# Substitutions in an antibody against a YbaK domain protein

The starting design is an antibody Fv, modelled with its loops spread across helices, strands and loops of a YbaK/aminoacyl-tRNA synthetase-associated domain-containing protein from Pseudomonadota. Nothing here is measured in a lab: both the structures and the outcomes are computed predictions.

Target sequence: MAADVFDQLVALLNDAKAKFRVIEHEAEGRSEAISAIRGNRPDQAAKAMVLDVRGGGAGKRHVLAILPGNRKLDFTAVANLFEARKCGFASPDTAQELTGCVMGSVPPFSLNPALAIVVEEDLLGNDTLFFNAGRLDRSMELDTKDWLAVARPRIAKIAA

Starting design: VH: EVQLVESGGGLMRPGGSLKLSCAASGFTFSSYDMSWVRQTPEKRLEWVAYIFGGISLKYYADTEKGRFTISRDNAKNTLYLQLSSLKIEDTAMYYCVRLLGTWDGYRYWGQGTSVTVSS VL: DIKMTQSPSSMYASLGERVTFTCKASQDVNQQVSWFQQRPGKSPKTLIYRAEMLADGVPSRFSGSGSGQDYSLTISSLEYEDMGVYFCLQEFGFGFTFGGGTKLELK

Computed backbone of the complex, before any changes:
Amino acid sequence: MAADVFDQLVALLNDAKAKFRVIEHEAEGRSEAISAIRGNRPDQAAKAMVLDVRGGGAGKRHVLAILPGNRKLDFTAVANLFEARKCGFASPDTAQELTGCVMGSVPPFSLNPALAIVVEEDLLGNDTLFFNAGRLDRSMELDTKDWLAVARPRIAKIAA
Amino acid sequence: EVQLVESGGGLMRPGGSLKLSCAASGFTFSSYDMSWVRQTPEKRLEWVAYIFGGISLKYYADTEKGRFTISRDNAKNTLYLQLSSLKIEDTAMYYCVRLLGTWDGYRYWGQGTSVTVSS
Amino acid sequence: DIKMTQSPSSMYASLGERVTFTCKASQDVNQQVSWFQQRPGKSPKTLIYRAEMLADGVPSRFSGSGSGQDYSLTISSLEYEDMGVYFCLQEFGFGFTFGGGTKLELK
């Protein structure tokens, strides 16, 4: 049984007494386009990407990488962070299985114990973050300190 | 191998102050979050404070707010806890704990340093 | 503040038995629950994090499960070295709270 991810996030953030608001909009999953629709700067967008991290004796792992919407992943940096040989995108099927979300709607939270979460430290310079919240037609603006408290990510340099 | 060694505990009177230290080795200290947890004489575990690695952000338990200060010196690989306005109920074994978000959890605990507050 | 209710406060078991510890959170904690073992005279040792993930170096006879408000730790076959006190911890947000512990004694 999978609860609606959006509903789960709303409950989670309310339980944490986080400062956030819900933004309703037309369906859009692309980072640049959704930032224009929401009216935020691209570097305020928390882009969430599901990665495969393999090798180095650790076997196969999955990672949710969070970075500014206008930045690209440094796959080598992520591989090094996990002492792995290779890092790439997880398949769409694997990403949906791990997150319960369609591509473009993955929020910057790990709701699955098997999915580790890391964030690009440059994202943390923003007072608030914007992201699609489990649906392509729903986003959130969330206080960055409150996001850190709830998501509890590993902080690293993972953007190119 | 990860090592966390606390020091600076002792016997104090109420109202006193004390600074605890935790010497860290075997890992890149600046990359990890750190926390203090204490264990009362009744064996209850209580979280005290949390400090992020890499950013200037700290959190405190409500009961310790304003009396305790967590800090770190990344150049010396050392975590600190400044205890002020000590009360008898602050008597506990104080543990240094390494974390990395929720992925280590409270996995690596130090040996502890004992603080006793009595008249 | 989130309360973690841990019961029973003590239990007795024989070697080779299956033993289960429980914790109940006062609210949904998103599986952000850890379990610890403390042997007499020692500092706590983490067994389980994120409700179900086994910490490195912990024997596979330990397992964790749960979601929402209800969490458990299981030892599939009790060994002598497993005697001690077991604590749960919720790590949801920054109001971390521990359960009161369950002392495991040899029958």

Numbering runs sequentially along each chain, without an antibody scheme. Heavy-chain F52 and I55 cover a hydrophobic patch formed by target L124, L148 and I155, while heavy-chain W103 lies against target S110, L115, A116 and I117. Light-chain N30 and F92 meet the target helix carrying L12 and D15, and light-chain CDR-L2 rests on target P113. Both CDR3 loops converge on target R152.

Each mutant is made from, and compared with, the best design so far, called the baseline.

## Light-chain E52->F / F92->N

What happens when CDR-L2 gains an aromatic ring and CDR-L3 gives one up? The mutant is a much poorer predicted binder, so the baseline stays. Light-chain E52 originally touches target P113, and F92 covers target L12, D15 and A16. The mutant cannot be placed reliably on the target. Uncovering that helix is a plausible cause, but either substitution could be responsible.

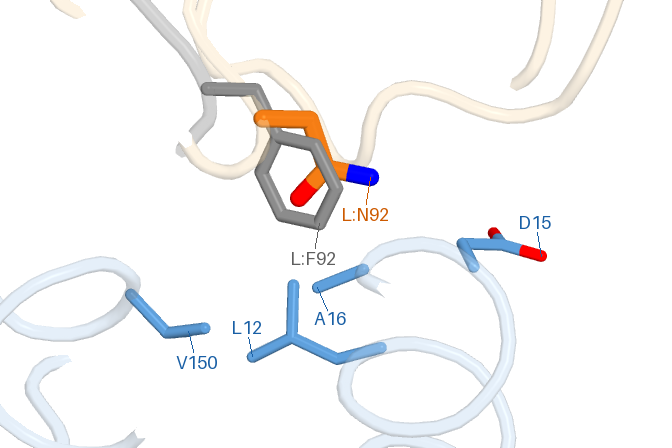
Light-chain F92->N near target L12, D15, A16 and V150, with the old side chain gray, the new one orange and target residues blue. Dashes in these pictures mark polar contacts in a single prediction; some don't hold up in repeat predictions, and the text doesn't count them.

## Light-chain N30->M

Does methionine suit this CDR-L1 position? It makes a far poorer predicted binder and is dropped. The asparagine rests against target L12, so a hydrophobic replacement looks reasonable. The mutant has no dependable pose, however, and contacts cannot explain the loss.

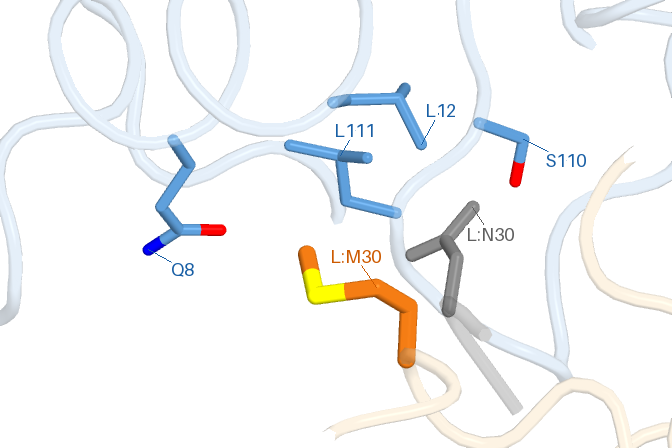
Light-chain N30->M near target Q8, L12, S110 and L111.

## Light-chain Q31->W

How does tryptophan fare one position along? The result is a much poorer predicted binder, and the baseline stands. Glutamine touches target P113, and tryptophan reaches target L111 as well. Some contacts form elsewhere, but heavy-chain W103 loses target S110 and I117, and light-chain M53 leaves target P113. The bulky ring may disturb how its neighbours sit on this loop.

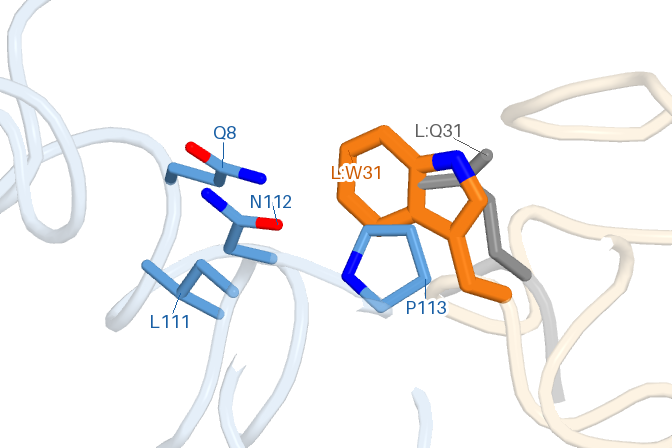
Light-chain Q31->W beside target Q8, L111, N112 and P113.

## Light-chain E52->W / G93->D

What about tryptophan in CDR-L2 with aspartate in CDR-L3? This pair gives a far poorer predicted binder and is discarded. In the baseline, light-chain E52 meets target P113, while G93 grazes target A149 and R152. No trustworthy arrangement emerges for the mutant. Either larger side chain might crowd the interface.

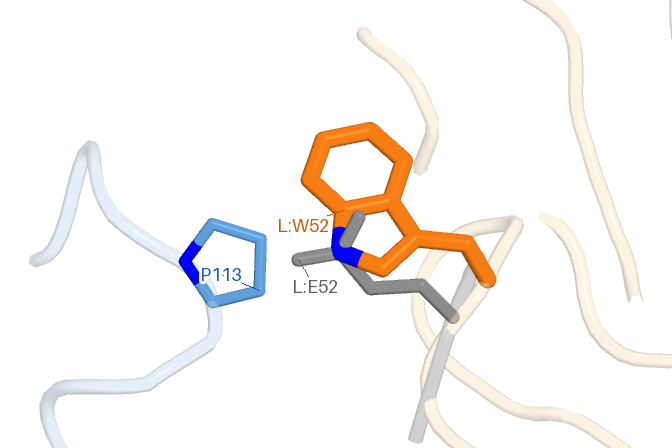
Light-chain E52->W beside target P113.

## Light-chain Q32->Y

What does tyrosine do in place of this CDR-L1 glutamine? It yields a better predicted binder, which becomes the baseline. Glutamine only brushes target V150 and R152, whereas tyrosine lies against V150 and hydrogen-bonds to its backbone. A ring tipped with a hydroxyl seems to suit a site offering both nonpolar surface and exposed backbone.

Light-chain Q27 and N30 also gain hydrogen bonds to target D15, although some packing on target S110, P113 and K145 is lost.

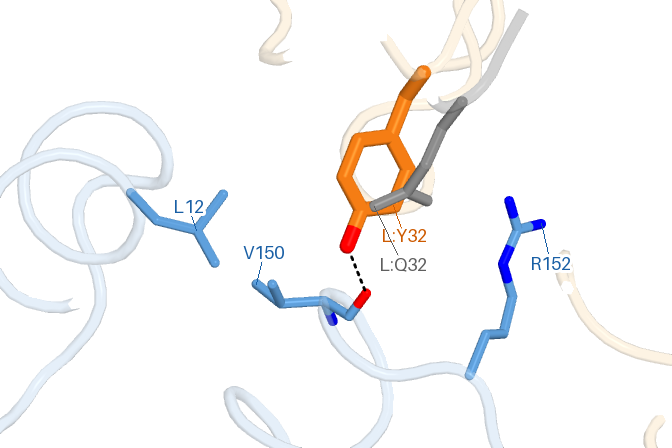
Light-chain Q32->Y among target L12, V150 and R152.

## Light-chain N30->H

How does histidine compare with asparagine here? This mutant is a better predicted binder and is carried forward. Histidine keeps the contact with target L12 and the hydrogen bond to D15, and adds packing against A11 and D15. Light-chain Y32 loses its hydrogen bond, while the heavy-chain S31 backbone gains one to target R154.

Histidine probably works by covering more of the helix while still donating a hydrogen bond. Methionine, tried on the earlier baseline, has no such donor.

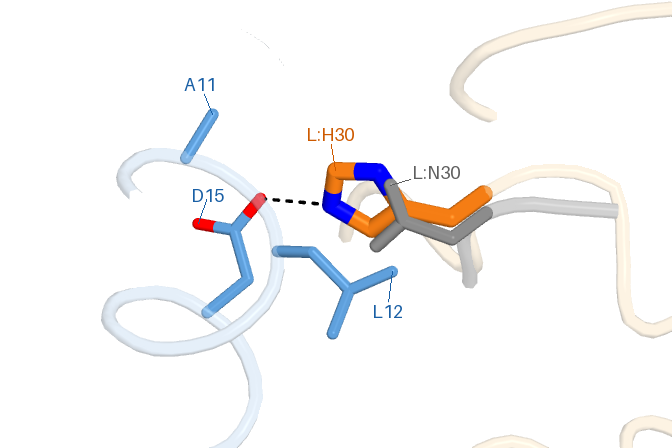
Light-chain N30->H against target A11, L12 and D15.

## Heavy-chain T102->L / light-chain D28->N

What follows from adding leucine to CDR-H3 and removing a charge from CDR-L1? Predicted binding is about the same, and neither is kept. Leucine packs against target R152, which threonine hardly reaches. Asparagine removes a negative charge close to the negative target D15. Both look helpful, so the contacts do not explain the flat result.

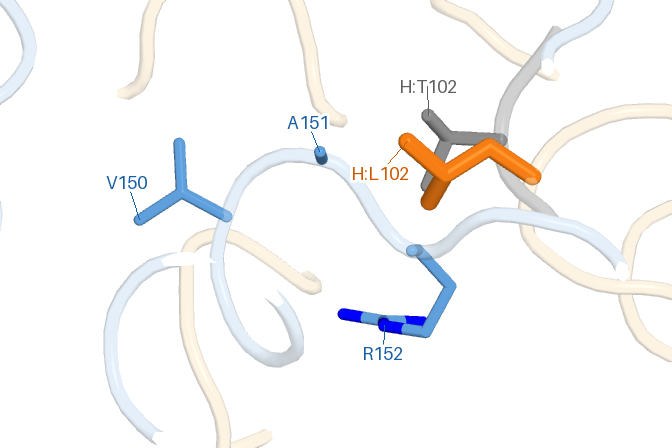
Heavy-chain T102->L near target V150, A151 and R152.

## Heavy-chain G54->Y / light-chain R50->Y

What does a tyrosine in each CDR2 loop bring? The mutant is a poorer predicted binder and is set aside. Heavy-chain G54 only skims target I155, while Y54 covers target E121, I155 and A156. Light-chain Y50 still touches target P113 but lacks arginine's hydrogen bond to the target S110 backbone. Heavy-chain Y50 and F52 also lose their packing on target R152. These losses may outweigh the new contacts, though neither substitution is tested alone.

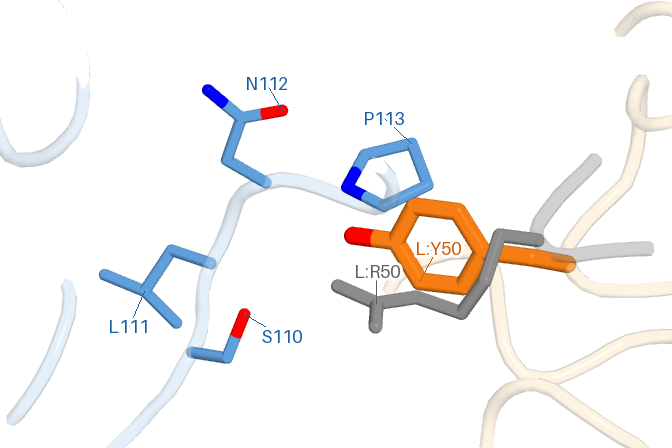
Light-chain R50->Y beside target S110, L111, N112 and P113.

## Heavy-chain L100->A / T102->A

What if both CDR-H3 side chains shrink to alanine? The mutant is a comparable predicted binder, leaving the baseline in place. Heavy-chain A100 touches target R154 as leucine does. A102 sits more closely on target R152 than threonine, with a hydrogen bond between their backbones. Elsewhere, gains at target R154 and L124 come with losses at R152 and R154, and these may cancel.

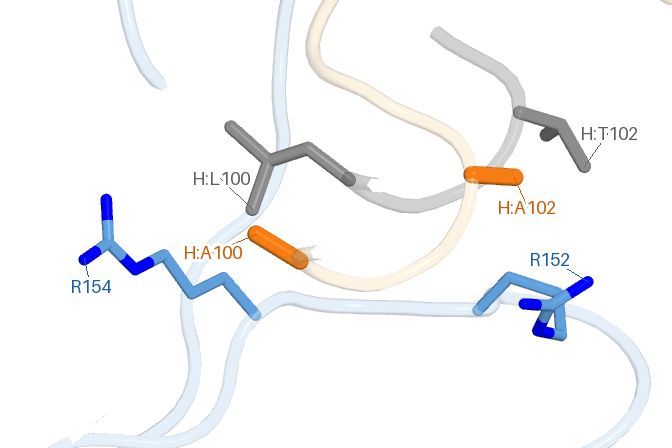
Heavy-chain L100->A / T102->A with target R152 and R154.

## Heavy-chain I55->M

Does exchanging one hydrophobic residue for another matter in CDR-H2? Predicted binding hardly changes, so isoleucine stays. In this baseline it touches target E121 and I155, while methionine touches target L124 and I155. The patch appears to accept either nonpolar shape.

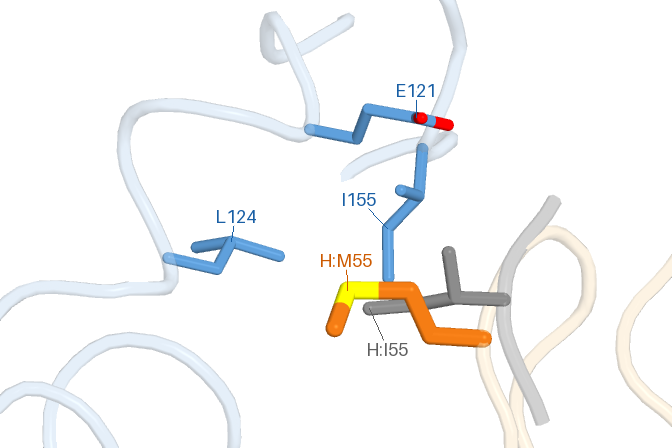
Heavy-chain I55->M near target E121, L124 and I155.

## Heavy-chain G101->T

What happens when this CDR-H3 glycine gains a side chain? The mutant is neither a better nor a poorer predicted binder, and glycine is retained. Glycine lightly touches target R152, whereas threonine makes no consistent target contact. Other contacts shift in both directions, apparently with little net effect.

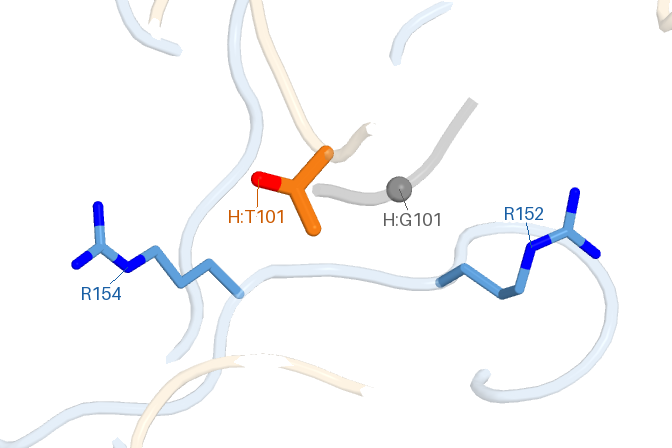
Heavy-chain G101->T near target R152 and R154.

## Heavy-chain T102->A / Y106->K

How does alanine at 102 fare with a lysine further along CDR-H3? Together they make a better predicted binder, the new baseline. Alanine again replaces threonine's glancing contact with packing and a backbone hydrogen bond to target R152. Heavy-chain Y106 has no lasting target contact, while lysine just reaches target E83, perhaps adding some charge attraction. Heavy-chain W103 gains packing on target P113 and L115, though heavy-chain Y50 and F52 lose theirs on R152.

Neither substitution can take sole credit, particularly as the same alanine gives no gain alongside heavy-chain L100->A.

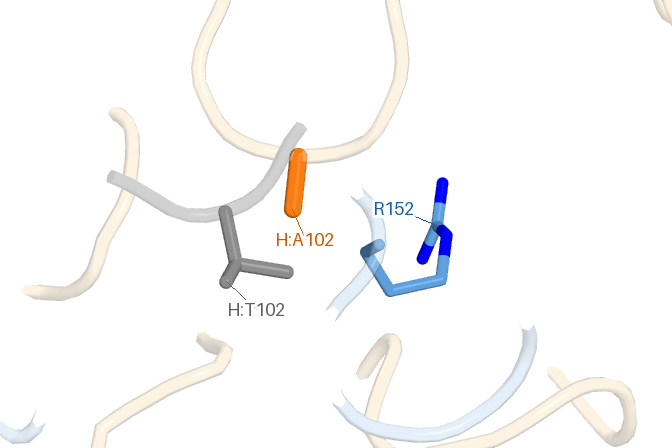
Heavy-chain T102->A beside target R152.

## Heavy-chain Y50->W / light-chain R50->Y

What comes of changing position 50 in both chains? A far poorer predicted binder results, and the baseline holds. Tryptophan packs against target R152, which heavy-chain Y50 only grazes, and the light-chain tyrosine keeps arginine's contact with target P113. Heavy-chain W103, however, loses target S110, L115 and A116. The cost may lie in unseating that residue.

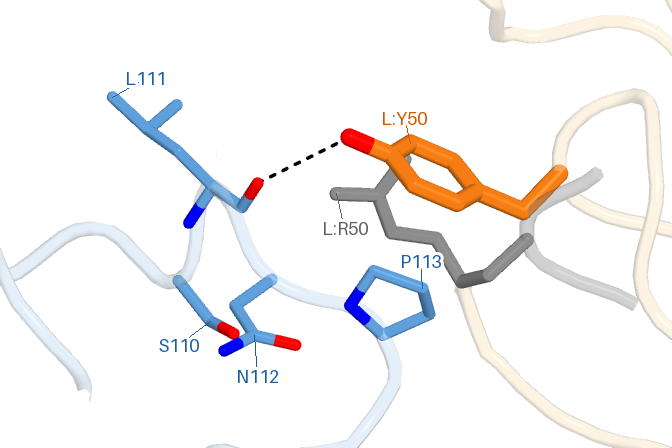
Light-chain R50->Y with target S110, L111, N112 and P113.

## Heavy-chain A102->Y

Does tyrosine suit the place alanine now holds? It gives a poorer predicted binder, so alanine remains. Packing and backbone bonding to target R152 survive, but neighbours lose contacts: heavy-chain W103 with target L115, light-chain Y32 with target R152, and light-chain G93 with the target A149 backbone. Leucine is tolerated here in an earlier pair, so the difficulty may be tyrosine's larger, rigid ring.

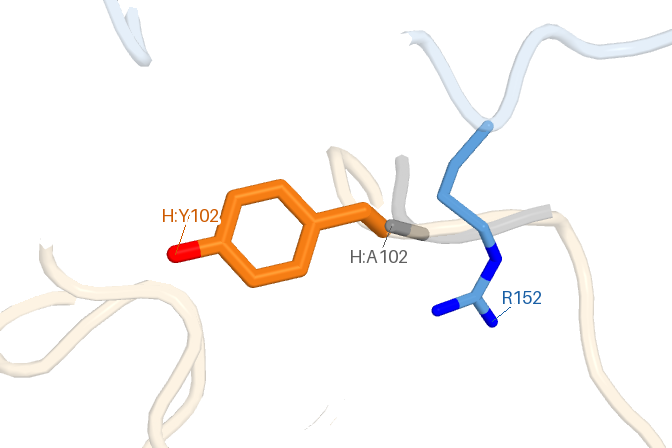
Heavy-chain A102->Y beside target R152.

## Light-chain E52->A

What is the effect of trimming this CDR-L2 glutamate? The mutant is a similar predicted binder and is not adopted. Alanine gives up glutamate's contact with target P113, suggesting that it contributes little. The earlier losses with aromatics here therefore more likely reflect their bulk or the accompanying substitutions.

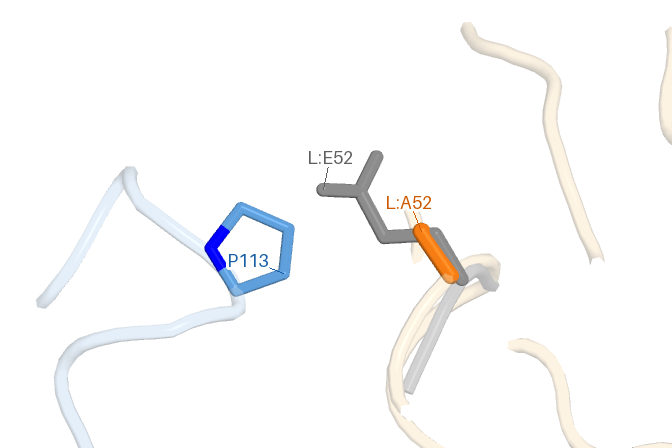
Light-chain E52->A near target P113.

## Heavy-chain Y50->F / L100->F

How does phenylalanine do in both CDR-H2 and CDR-H3? This is a poorer predicted binder, and both substitutions are dropped. Heavy-chain Y50 brushes target R152 and L100 rests on target R154, but neither phenylalanine keeps a stable contact. Heavy-chain W103 also loses target L115 and its hydrogen bond to the R152 backbone, and light-chain Y32 comes off R152. The pair seems to loosen the fit around that arginine.

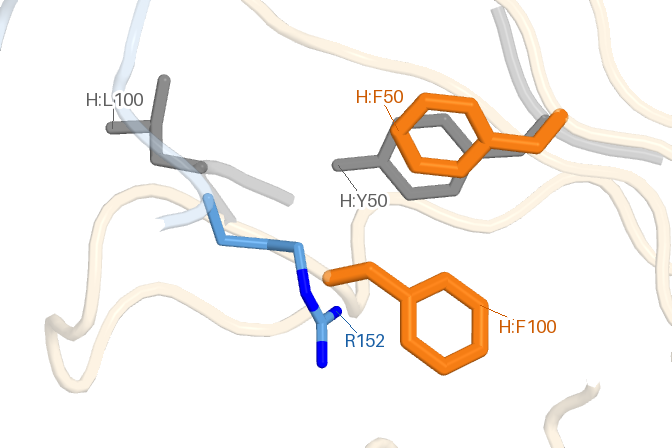
Heavy-chain Y50->F / L100->F near target R152, with the old binder laid onto the new pose.

## Light-chain R50->K

Can lysine stand in for this CDR-L2 arginine? Predicted binding is essentially unchanged, and the baseline keeps arginine. Both long, positive side chains lie against target P113. Tyrosine does too, yet appears only in poorer pairs, which hints that charge or flexibility matters here.

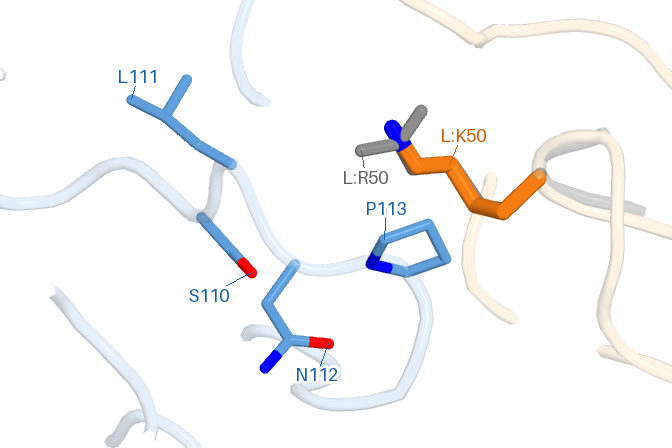
Light-chain R50->K beside target S110, L111, N112 and P113.

## Light-chain N30->H / Q32->Y with heavy-chain T102->A / Y106->K

The best design overall carries these four substitutions. It is a far better predicted binder than the start, and its interface is modelled with confidence.

Final design: VH: EVQLVESGGGLMRPGGSLKLSCAASGFTFSSYDMSWVRQTPEKRLEWVAYIFGGISLKYYADTEKGRFTISRDNAKNTLYLQLSSLKIEDTAMYYCVRLLGAWDGKRYWGQGTSVTVSS VL: DIKMTQSPSSMYASLGERVTFTCKASQDVHQYVSWFQQRPGKSPKTLIYRAEMLADGVPSRFSGSGSGQDYSLTISSLEYEDMGVYFCLQEFGFGFTFGGGTKLELK

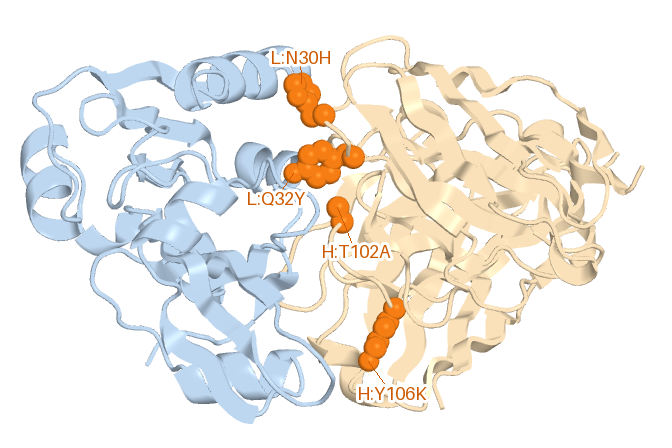
The whole final complex, with the target pale blue, the binder pale orange and side chains that differ from the start as orange spheres.

## What this target wants from a binder

The predictions favor a close fit around target R152 and the nearby backbone. Heavy-chain A102 and W103 hydrogen-bond to that backbone, as do light-chain Y32 and G93. Light-chain E91 supplies a negative partner for the arginine, and light-chain F96 packs against it.

In CDR-L1 they favor rings that can also hydrogen-bond: light-chain H30 at target D15, and light-chain Y32 at target V150. These are the only gains traced to single substitutions. Heavy-chain A102 and K106 are favored as a pair.

Hydrophobic side chains carry much of the remaining modelled interface: heavy-chain W103 on the target stretch from S110 to I117, heavy-chain F52 and I55 around target I155, and light-chain F92 on the target L12 helix. Methionine at heavy-chain 55, lysine at light-chain 50 and alanine at light-chain 52 are tolerated.

The predictions disfavor methionine at light-chain 30, tryptophan at light-chain 31 and tyrosine at heavy-chain 102. Aromatics at light-chain 50 and 52 are suspect too, though tested only in pairs. Above all, they argue against extra bulk that adds a local contact while disturbing heavy-chain W103 or the residues around target R152.